Researcher: The target is a nitroreductase from Bacillota: MTFLDLAKKRCSVRSFTKEPVDPALLAVILEAGRVAPTAANSQSQRIVIIDEKEDLRLLSEVAQIYGAPLALLICADQDATWKRSFDNFDTGPIDTAVVMTHMTLAAADVGLGAVWVDYFKPEKVKALFNLPSSWHPFHLLAIGKPNVPLKSPDRHATLRLPLDKTVFRLEDIRK

The starting design is a 63-residue minibinder: GKTEDELVLEFIRKNIDDFDKEDLEGIRDALYELRREKVRQGDFDLAAINEAINIVREALRRR

A model of the two together, with the target as the first chain:
């Protein structure tokens, strides 16, 4: 399978079996995250594995994880993020998204489903699990064996904007 | 002063080696219920309870 085939195959999965995620498959997902590029190789990502049933139940009180048997909480350690020197733009949110994207592709590659969840209050999640004070939780990744058919990789033909709506030559943006 | 949760944590720390497996499972389940009740009521002062749970779960793993 080519990388482009994998990128087209990956889809958000919001229904999972109760089967625990195989630790060997989780290890592949975490390794994919580890090798992701980060600004200035800052590696500010801090990933919390949430797989105990009661911890998942508790997390479900503050975020929709669709009954997944595994959630990864992706934080940035804000003391370790790269900050652009001339305006202090912090790349923590960007770097964690890059890491997350690597992990979602790896999950699809090993036959698991995943969905990206950002709709939660960071302060509640931080308090819920007593995250270190410098850690900011940006994303959840809910992971499990799919309990529904995957969406077709052909869906992009109708559901994605054509390239000319998102990709421009320089002369086409001048007005 | 210390909160009720902090007193529970101290009790667990001092006595952790005296509990058998059945005691530890009961304590864990009681701590889970307390944590759930606090979250349901919007109380996110959970540091002591979470530490107590971690200690009990580590003790159970050694069994």
């Amino acid at each position: 399978m080519t990388f482009l085939d994998l990128a087209k195959k990956r889809c958000s999965v919001r229904s999972f079996t109760k089967e625990p995620v195989d630790p060997a498959l989780l290890a592949v997902i975490l390794e994919a995250g580890r090798v992701a590029p980060t600004a200035a190789n800052s590696q500010s990502q801090r990933i919390v594995i949430i797989d105990e049933k009661e911890d998942l139940r508790l997390l479900s009180e503050v975020a929709q994880i669709y009954g997944a048997p595994l959630a990864l909480l992706i934080c940035a350690d804000q003391d370790a993020t790269w900050k652009r020197s001339f305006d202090n733009f912090d790349t923590g949110p960007i770097d964690t998204a890059v890491v997350m994207t690597h992990m979602t592709l790896a999950a699809a590659d090993v036959g698991l489903g995943a969905v990206w969840v950002d709709y939660f209050k960071p302060e509640k999640v931080k308090a819920l699990f007593n995250l270190p004070s410098s850690w900011h939780p940006f994303h959840l990744l809910a992971i499990g064996k799919p309990n529904v058919p995957l969406k077709s990789p052909d869906r992009h033909a109708t559901l994605r904007l054509p390239l000319d709506k998102t990709v421009f030559r320089l002369e086409d943006i001048r007005k | 002063g210390k909160t009720e949760d902090e007193l529970v944590l101290e009790f667990i720390r001092k006595n952790i080696d005296d509990f058998d497996k059945e005691d530890l499972e009961g304590i864990r389940d009681a701590l889970y219920e307390l944590r759930r009740e606090k979250v349901r009521q919007g109380d996110f002062d959970l540091a002591a309870i979470n530490e107590a749970i971690n200690i009990v779960r580590e003790a159970l793993r050694r069994r």

What is the site like?

Modeller: The target offers an acidic patch (Glu52, Glu54, Asp55), then Arg57 and Glu61, and a hydrophobic surface (Leu58, Val62, Ala127, Leu128) bordered by Lys124 and Asn130. The binder meets it with its second and third helices and their connecting loop. All structures and outcomes here come from computed predictions, not measurements.

Researcher: Take the parent sequence to be the best design so far, and compare each mutant with it. Should I prioritize changing the binder's Arg35 to Val?

Modeller: No, predicted binding falls. On the second helix, Arg35 forms a salt bridge with target Asp55 and lies against Leu58. Valine has neither the charge nor the reach, which probably explains why the mutant cannot be placed reliably.

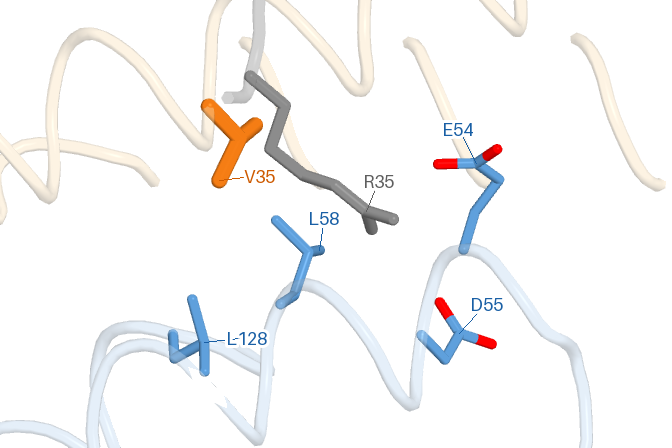
Arg35 to Val, with the old side chain gray, the new one orange, and target Glu54, Asp55, Leu58 and Leu128 blue. Dashes in these pictures mark polar contacts in a single prediction; a bond that most other predictions lack is treated as absent in the text.

Researcher: In which direction do Arg28 to Lys, Glu37 to Ser and Phe44 to Tyr push binding?

Modeller: Nowhere much in the prediction, so the parent sequence stays. Binder positions 28 and 37 make no lasting contact either way. In the loop, tyrosine keeps phenylalanine's contacts with target Lys124, Ala127 and Leu128 but loses Val62. Binder Arg36 also leaves target Glu54.

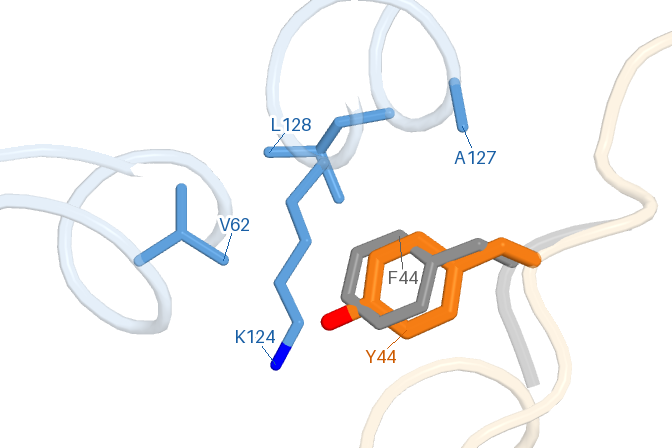
Phe44 to Tyr, with target Val62, Lys124, Ala127 and Leu128.

Researcher: So if I introduce Arg35 to Phe, Val39 to Met and Asn50 to Ser, does binding go down?

Modeller: Yes, it is predicted to drop, and the docking becomes uncertain. Besides the Arg35 salt bridge, this risks Val39's packing against target Leu58 and Glu61, and Asn50's hydrogen bonds to target Asn130 and the Leu128 backbone. Their shares cannot be separated.

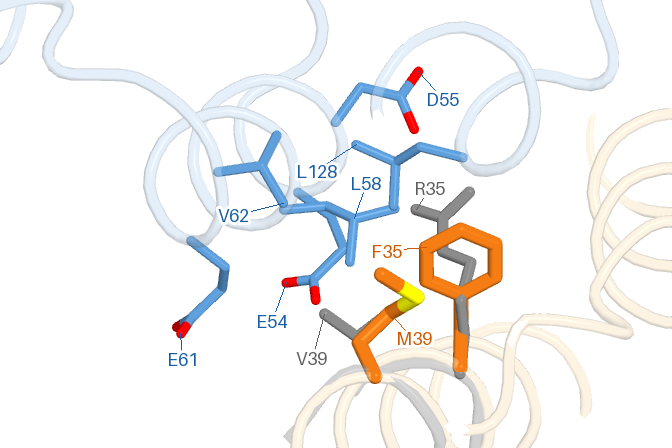
Arg35 to Phe and Val39 to Met, overlaid on the parent pose, with target Glu54, Asp55, Leu58, Glu61, Val62 and Leu128.

Researcher: Is the Tyr32 to Ile mutant a weaker or stronger partner?

Modeller: Weaker, by prediction, with no dependable placement. Tyr32, on the second helix, rests against target Glu54. Isoleucine branches close to the backbone and may fit that spot awkwardly.

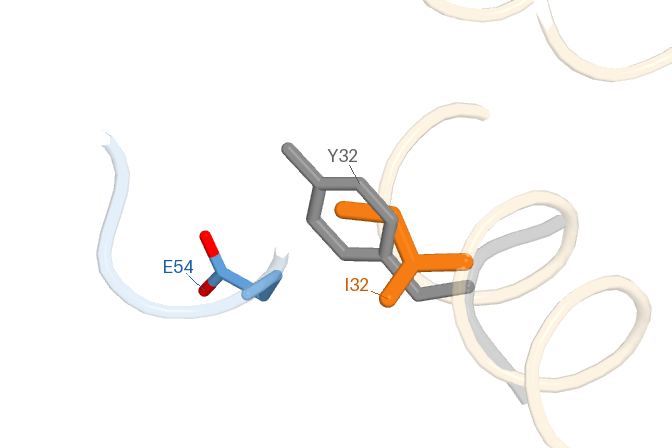
Tyr32 to Ile, beside target Glu54.

Researcher: Would Asn50 to Leu be worth keeping?

Modeller: No, modelled binding declines and the binder's position is unclear. Leucine is similar in size but lacks the amide that links this third-helix position to target Leu128 and Asn130. Losing those hydrogen bonds is the likely cost.

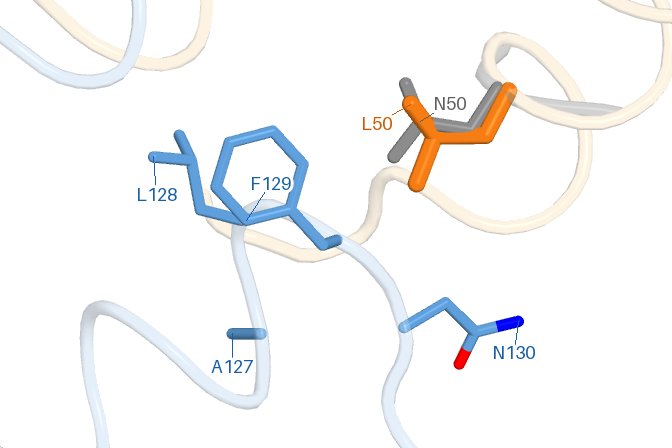
Asn50 to Leu, with target Ala127, Leu128, Phe129 and Asn130.

Researcher: Claim: a mutant with Tyr32 to Asn, Arg36 to Gln and Asn50 to Ser binds about as well as the parent sequence. True or false?

Modeller: True, as computed, and it is not carried forward. Asn32 still touches target Glu54, while Ser50 loses asparagine's hydrogen bonds. Gln36 removes a positive charge beside target Arg57, hydrogen-bonds to that residue's backbone and to Glu61, and meets Leu58. Binder Glu33 and Arg40 gain salt bridges to target Arg57 and Glu61, respectively. Gains and losses may cancel.

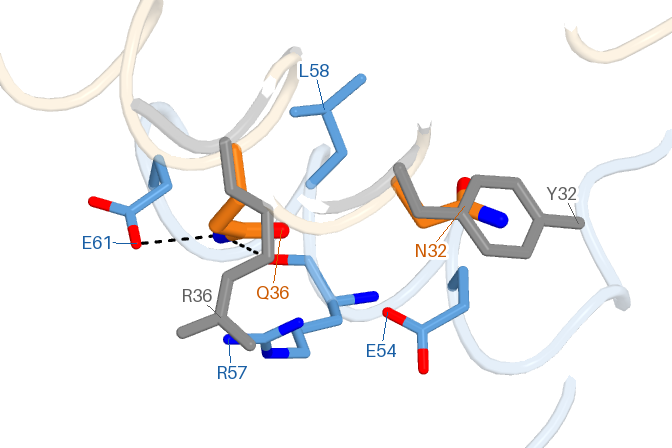
Arg36 to Gln and Tyr32 to Asn, with target Glu54, Arg57, Leu58 and Glu61.

Researcher: Should I prioritize Arg36 to Phe, Asn50 to Asp and the binder's own Arg57 to Val?

Modeller: No, expected binding falls, with no trustworthy arrangement. Binder Arg57, on the third helix, touches target Glu52 and pairs with Asp55. Valine cannot form that salt bridge, and Asp50 lacks asparagine's hydrogen-bond donor. Phe36's own effect is unresolved.

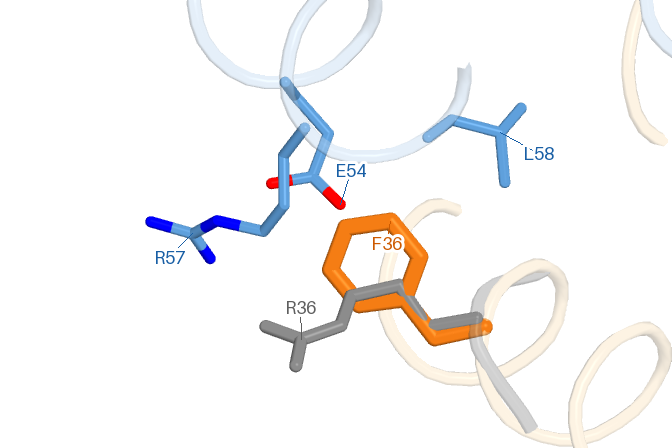
Arg36 to Phe, overlaid on the parent pose, with target Glu54, Arg57 and Leu58.

Researcher: Which way does Leu60 to Ile push binding?

Modeller: Predicted binding stays about level, though the mutant's placement is doubtful. Leu60, on the third helix, has no stable target contact to lose. The parent sequence stands.

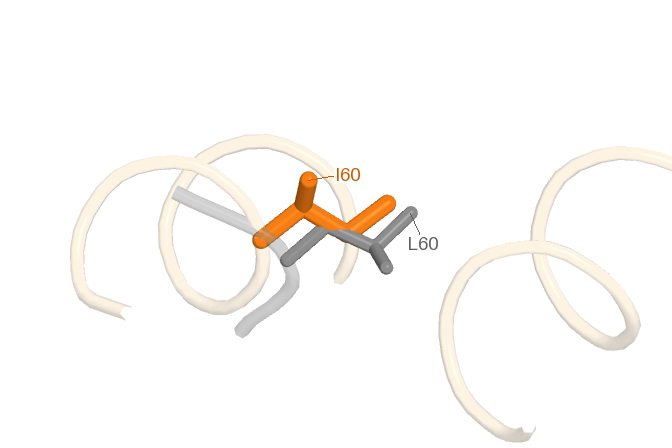
Leu60 to Ile, with no target residue near enough to draw.

Researcher: If I introduce Arg36 to Leu, does binding go down?

Modeller: No, predicted binding rises sharply, and this becomes the parent sequence. On the second helix, Arg36 lies against target Glu54 and Arg57, putting like charges together. Leucine instead nestles against target Arg57, Leu58 and Glu61, while binder Arg40 gains a salt bridge to that glutamate. Trading repulsion for hydrophobic packing probably explains the gain; even charged residues offer nonpolar stems to lean on.

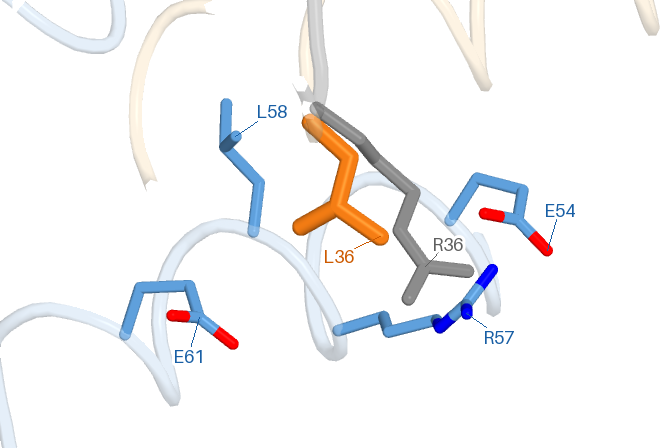
Arg36 to Leu, with target Glu54, Arg57, Leu58 and Glu61.

Researcher: Do Asp5 to Ser, Arg28 to Lys and Phe44 to Tyr make a weaker or stronger partner?

Modeller: Stronger, the prediction suggests, and all three are carried forward. Binder positions 5, on the first helix, and 28 have no persistent target contact. Tyr44 covers target Val62, Lys124, Ala127 and Leu128, just as phenylalanine does. The contacts don't explain the gain.

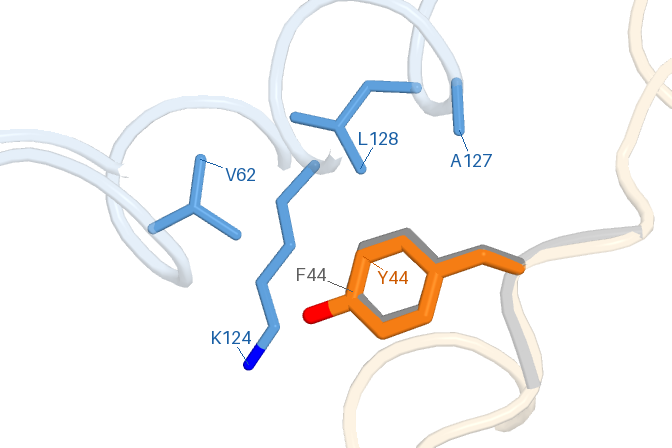
Phe44 to Tyr, with target Val62, Lys124, Ala127 and Leu128.

Researcher: If Tyr32 to Ala were adopted, would it be worth keeping?

Modeller: Yes, modelled binding improves, so it joins the parent sequence. Alanine still touches target Glu54, which now forms a salt bridge with binder Arg57 and no longer sits close to the like-charged binder Glu33. A small, helix-friendly residue may allow that rearrangement where isoleucine does not, though the isoleucine mutant has a different parent sequence.

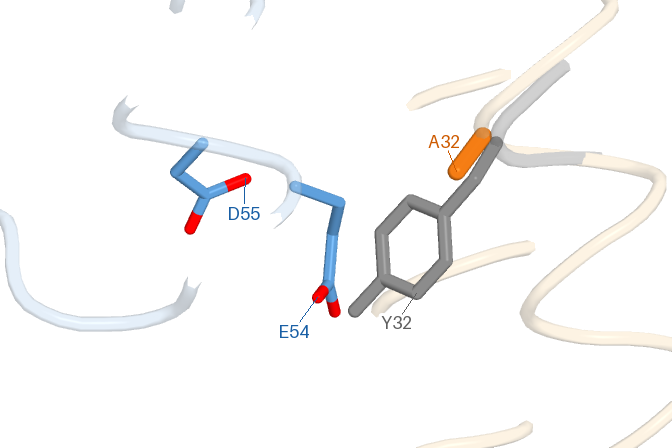
Tyr32 to Ala, with target Glu54 and Asp55.

Researcher: Claim: Val39 to Tyr, Arg40 to Asn and Asn50 to Phe together leave binding about equal. True or false?

Modeller: False; computed binding is far worse, without a credible pose. Val39 fits against target Leu58, Glu61 and Leu128, where tyrosine may be too bulky. The other changes remove the charge that pairs with target Glu61 and the amide that bonds to Leu128 and Asn130. Any could contribute.

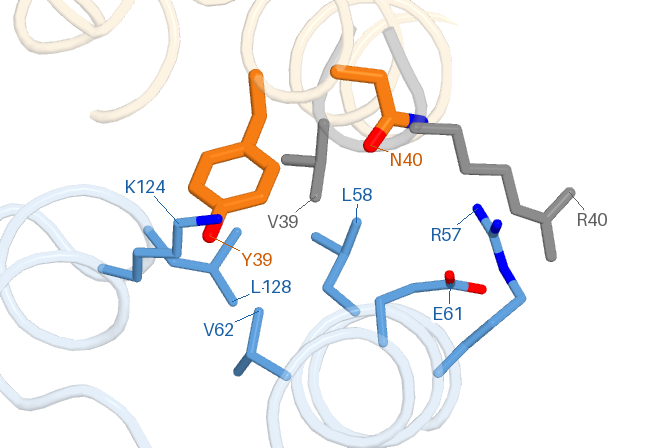
Val39 to Tyr and Arg40 to Asn, with target Arg57, Leu58, Glu61, Val62, Lys124 and Leu128.

Researcher: Should I prioritize binder Arg57 to His?

Modeller: No, predicted binding falls steeply. The arginine reaches target Glu52 and forms salt bridges with Glu54 and Asp55, whereas histidine holds no lasting contact. Being shorter and mostly neutral, it seems poorly suited to this acidic patch.

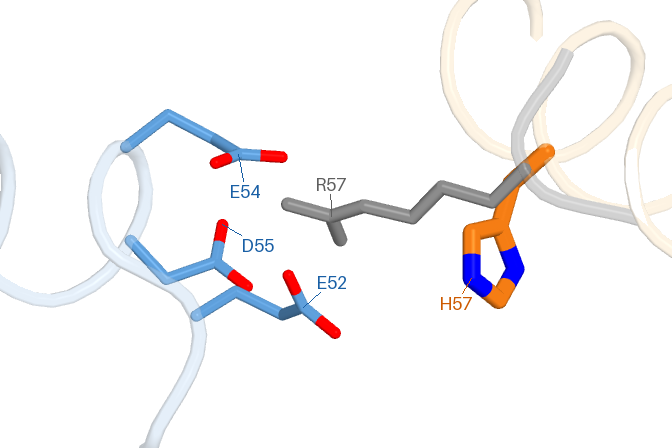
Binder Arg57 to His, with target Glu52, Glu54 and Asp55.

Researcher: In which direction do Lys28 to Glu, Glu33 to Asp and binder Arg57 to Tyr push binding?

Modeller: Far downward in the prediction, with the docking unresolved. Tyrosine gives up the charge facing the acidic patch. Lys28 grazes target Glu54, which glutamate might repel, and the shorter Asp33 may miss Glu33's salt bridge to target Arg57.

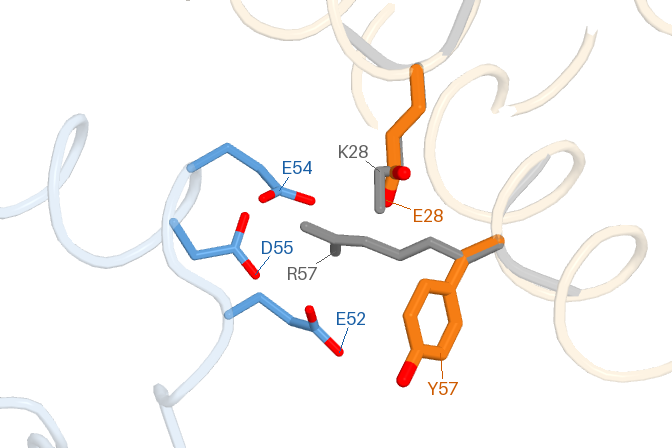
Binder Arg57 to Tyr and Lys28 to Glu, overlaid on the parent pose, with target Glu52, Glu54 and Asp55.

Researcher: So if I introduce Lys28 to Arg, Leu36 to Arg and Tyr44 to Phe, does binding go down?

Modeller: Yes, it is expected to drop a long way. Phe44 keeps tyrosine's contacts, and Arg28 loses only a glancing one. Arg36 pairs with target Glu61 but again brings positive charge beside target Arg57, whose salt bridge to binder Glu33 disappears. That makes Arg36 a suspect, though this mutant does not isolate it.

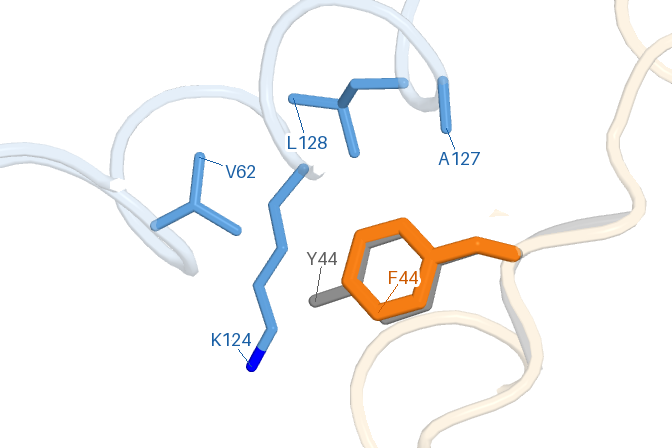
Tyr44 to Phe, with target Val62, Lys124, Ala127 and Leu128.

Researcher: Does Leu36 to Arg alone make a weaker or stronger partner?

Modeller: Much weaker, as modelled. Leucine's packing against target Leu58 and Glu61 gives way to a salt bridge with Glu61 and a like-charge approach to target Arg57. Binder Glu33 again loses its bridge, and binder Arg57 stops resting on target Glu54. The new charge pair apparently cannot repay those losses, even with binder Arg40 now clear of target Arg57.

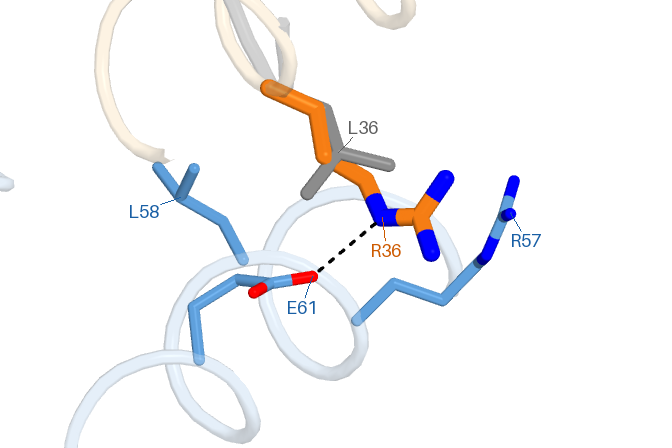
Leu36 to Arg, with target Arg57, Leu58 and Glu61.

Researcher: Would Ala47 to Ser, Asn50 to Lys and binder Arg57 to Tyr be worth keeping?

Modeller: No, predicted binding declines heavily, and no clear pose emerges. All sit on the third helix. Ala47 only brushes target Asn130, so losing Asn50's hydrogen bonds and the arginine's salt bridges seems the likelier cause.

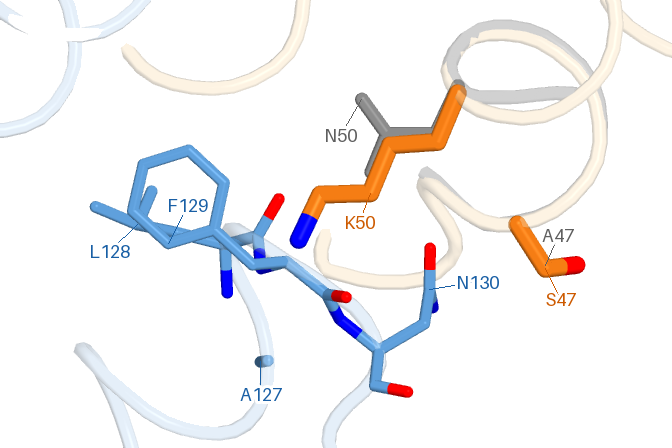
Asn50 to Lys and Ala47 to Ser, overlaid on the parent pose, with target Ala127, Leu128, Phe129 and Asn130.

Researcher: Claim: a mutant with Leu36 to Ala, Ala47 to Gly and binder Arg57 to Leu roughly matches the parent sequence. True or false?

Modeller: False; it is predicted to bind far worse, and its placement is uncertain. Ala36 offers less surface to target Leu58 and Glu61, glycine can loosen a helix, and Leu57 cannot pair with the acidic patch. Each may play a part.

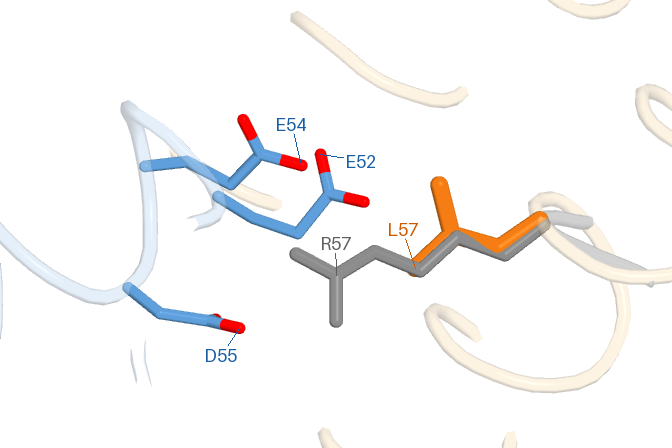
Binder Arg57 to Leu, overlaid on the parent pose, with target Glu52, Glu54 and Asp55.

Researcher: Should I prioritize Asn50 to Asp?

Modeller: No, computed binding falls sharply, with no reliable docking. Asn50 hydrogen-bonds to target Asn130 and the Leu128 backbone. Aspartate has nearly the same shape, but it is negative and cannot donate a hydrogen bond to a backbone carbonyl, which suggests that the amide itself matters.

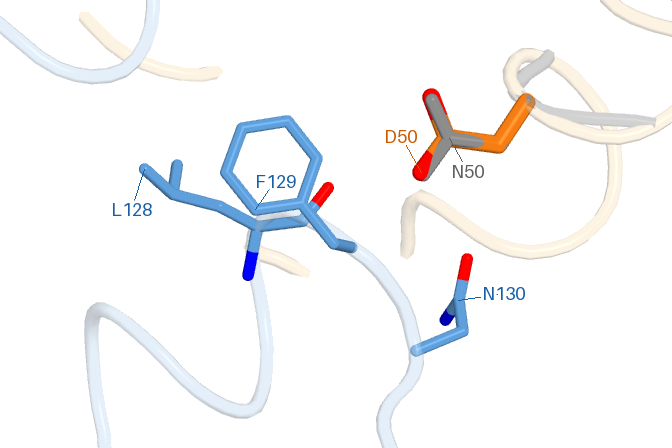
Asn50 to Asp, with target Leu128, Phe129 and Asn130.

Researcher: Which design is best overall?

Modeller: The one carrying Asp5 to Ser, Arg28 to Lys, Tyr32 to Ala, Arg36 to Leu and Phe44 to Tyr. Its predicted binding is far better than the starting design's, and its interface is modelled with confidence.

Its sequence is: GKTESELVLEFIRKNIDDFDKEDLEGIKDALAELRLEKVRQGDYDLAAINEAINIVREALRRR

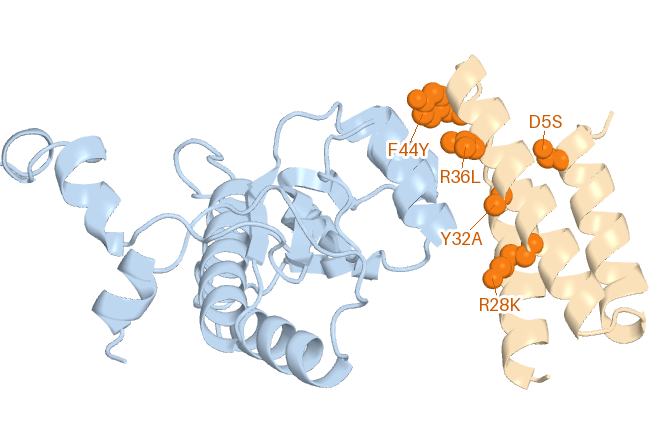
The whole final complex, with the target pale blue, the binder pale orange, and side chains that differ from the start as orange spheres.

Researcher: What does this target want from a binder?

Modeller: The predictions favor a hydrophobic centre. Binder Leu36 and Val39 lie against target Leu58 and Glu61, Leu46 meets target Leu128, and an aromatic ring at 44 covers target Val62, Lys124, Ala127 and Leu128. No mutant isolates tyrosine against phenylalanine there.

Around that centre they favor matched polar groups: arginines at binder positions 35 and 57 for the acidic patch, and asparagine at 50 for target Asn130 and the Leu128 backbone. Binder Glu33 and Arg40 pair with target Arg57 and Glu61, though neither is changed alone. At binder position 32, small alanine fares best.

They argue against arginine at binder position 36, isoleucine at 32, leucine or aspartate at 50, and giving up the long, positive side chains at 35 or 57.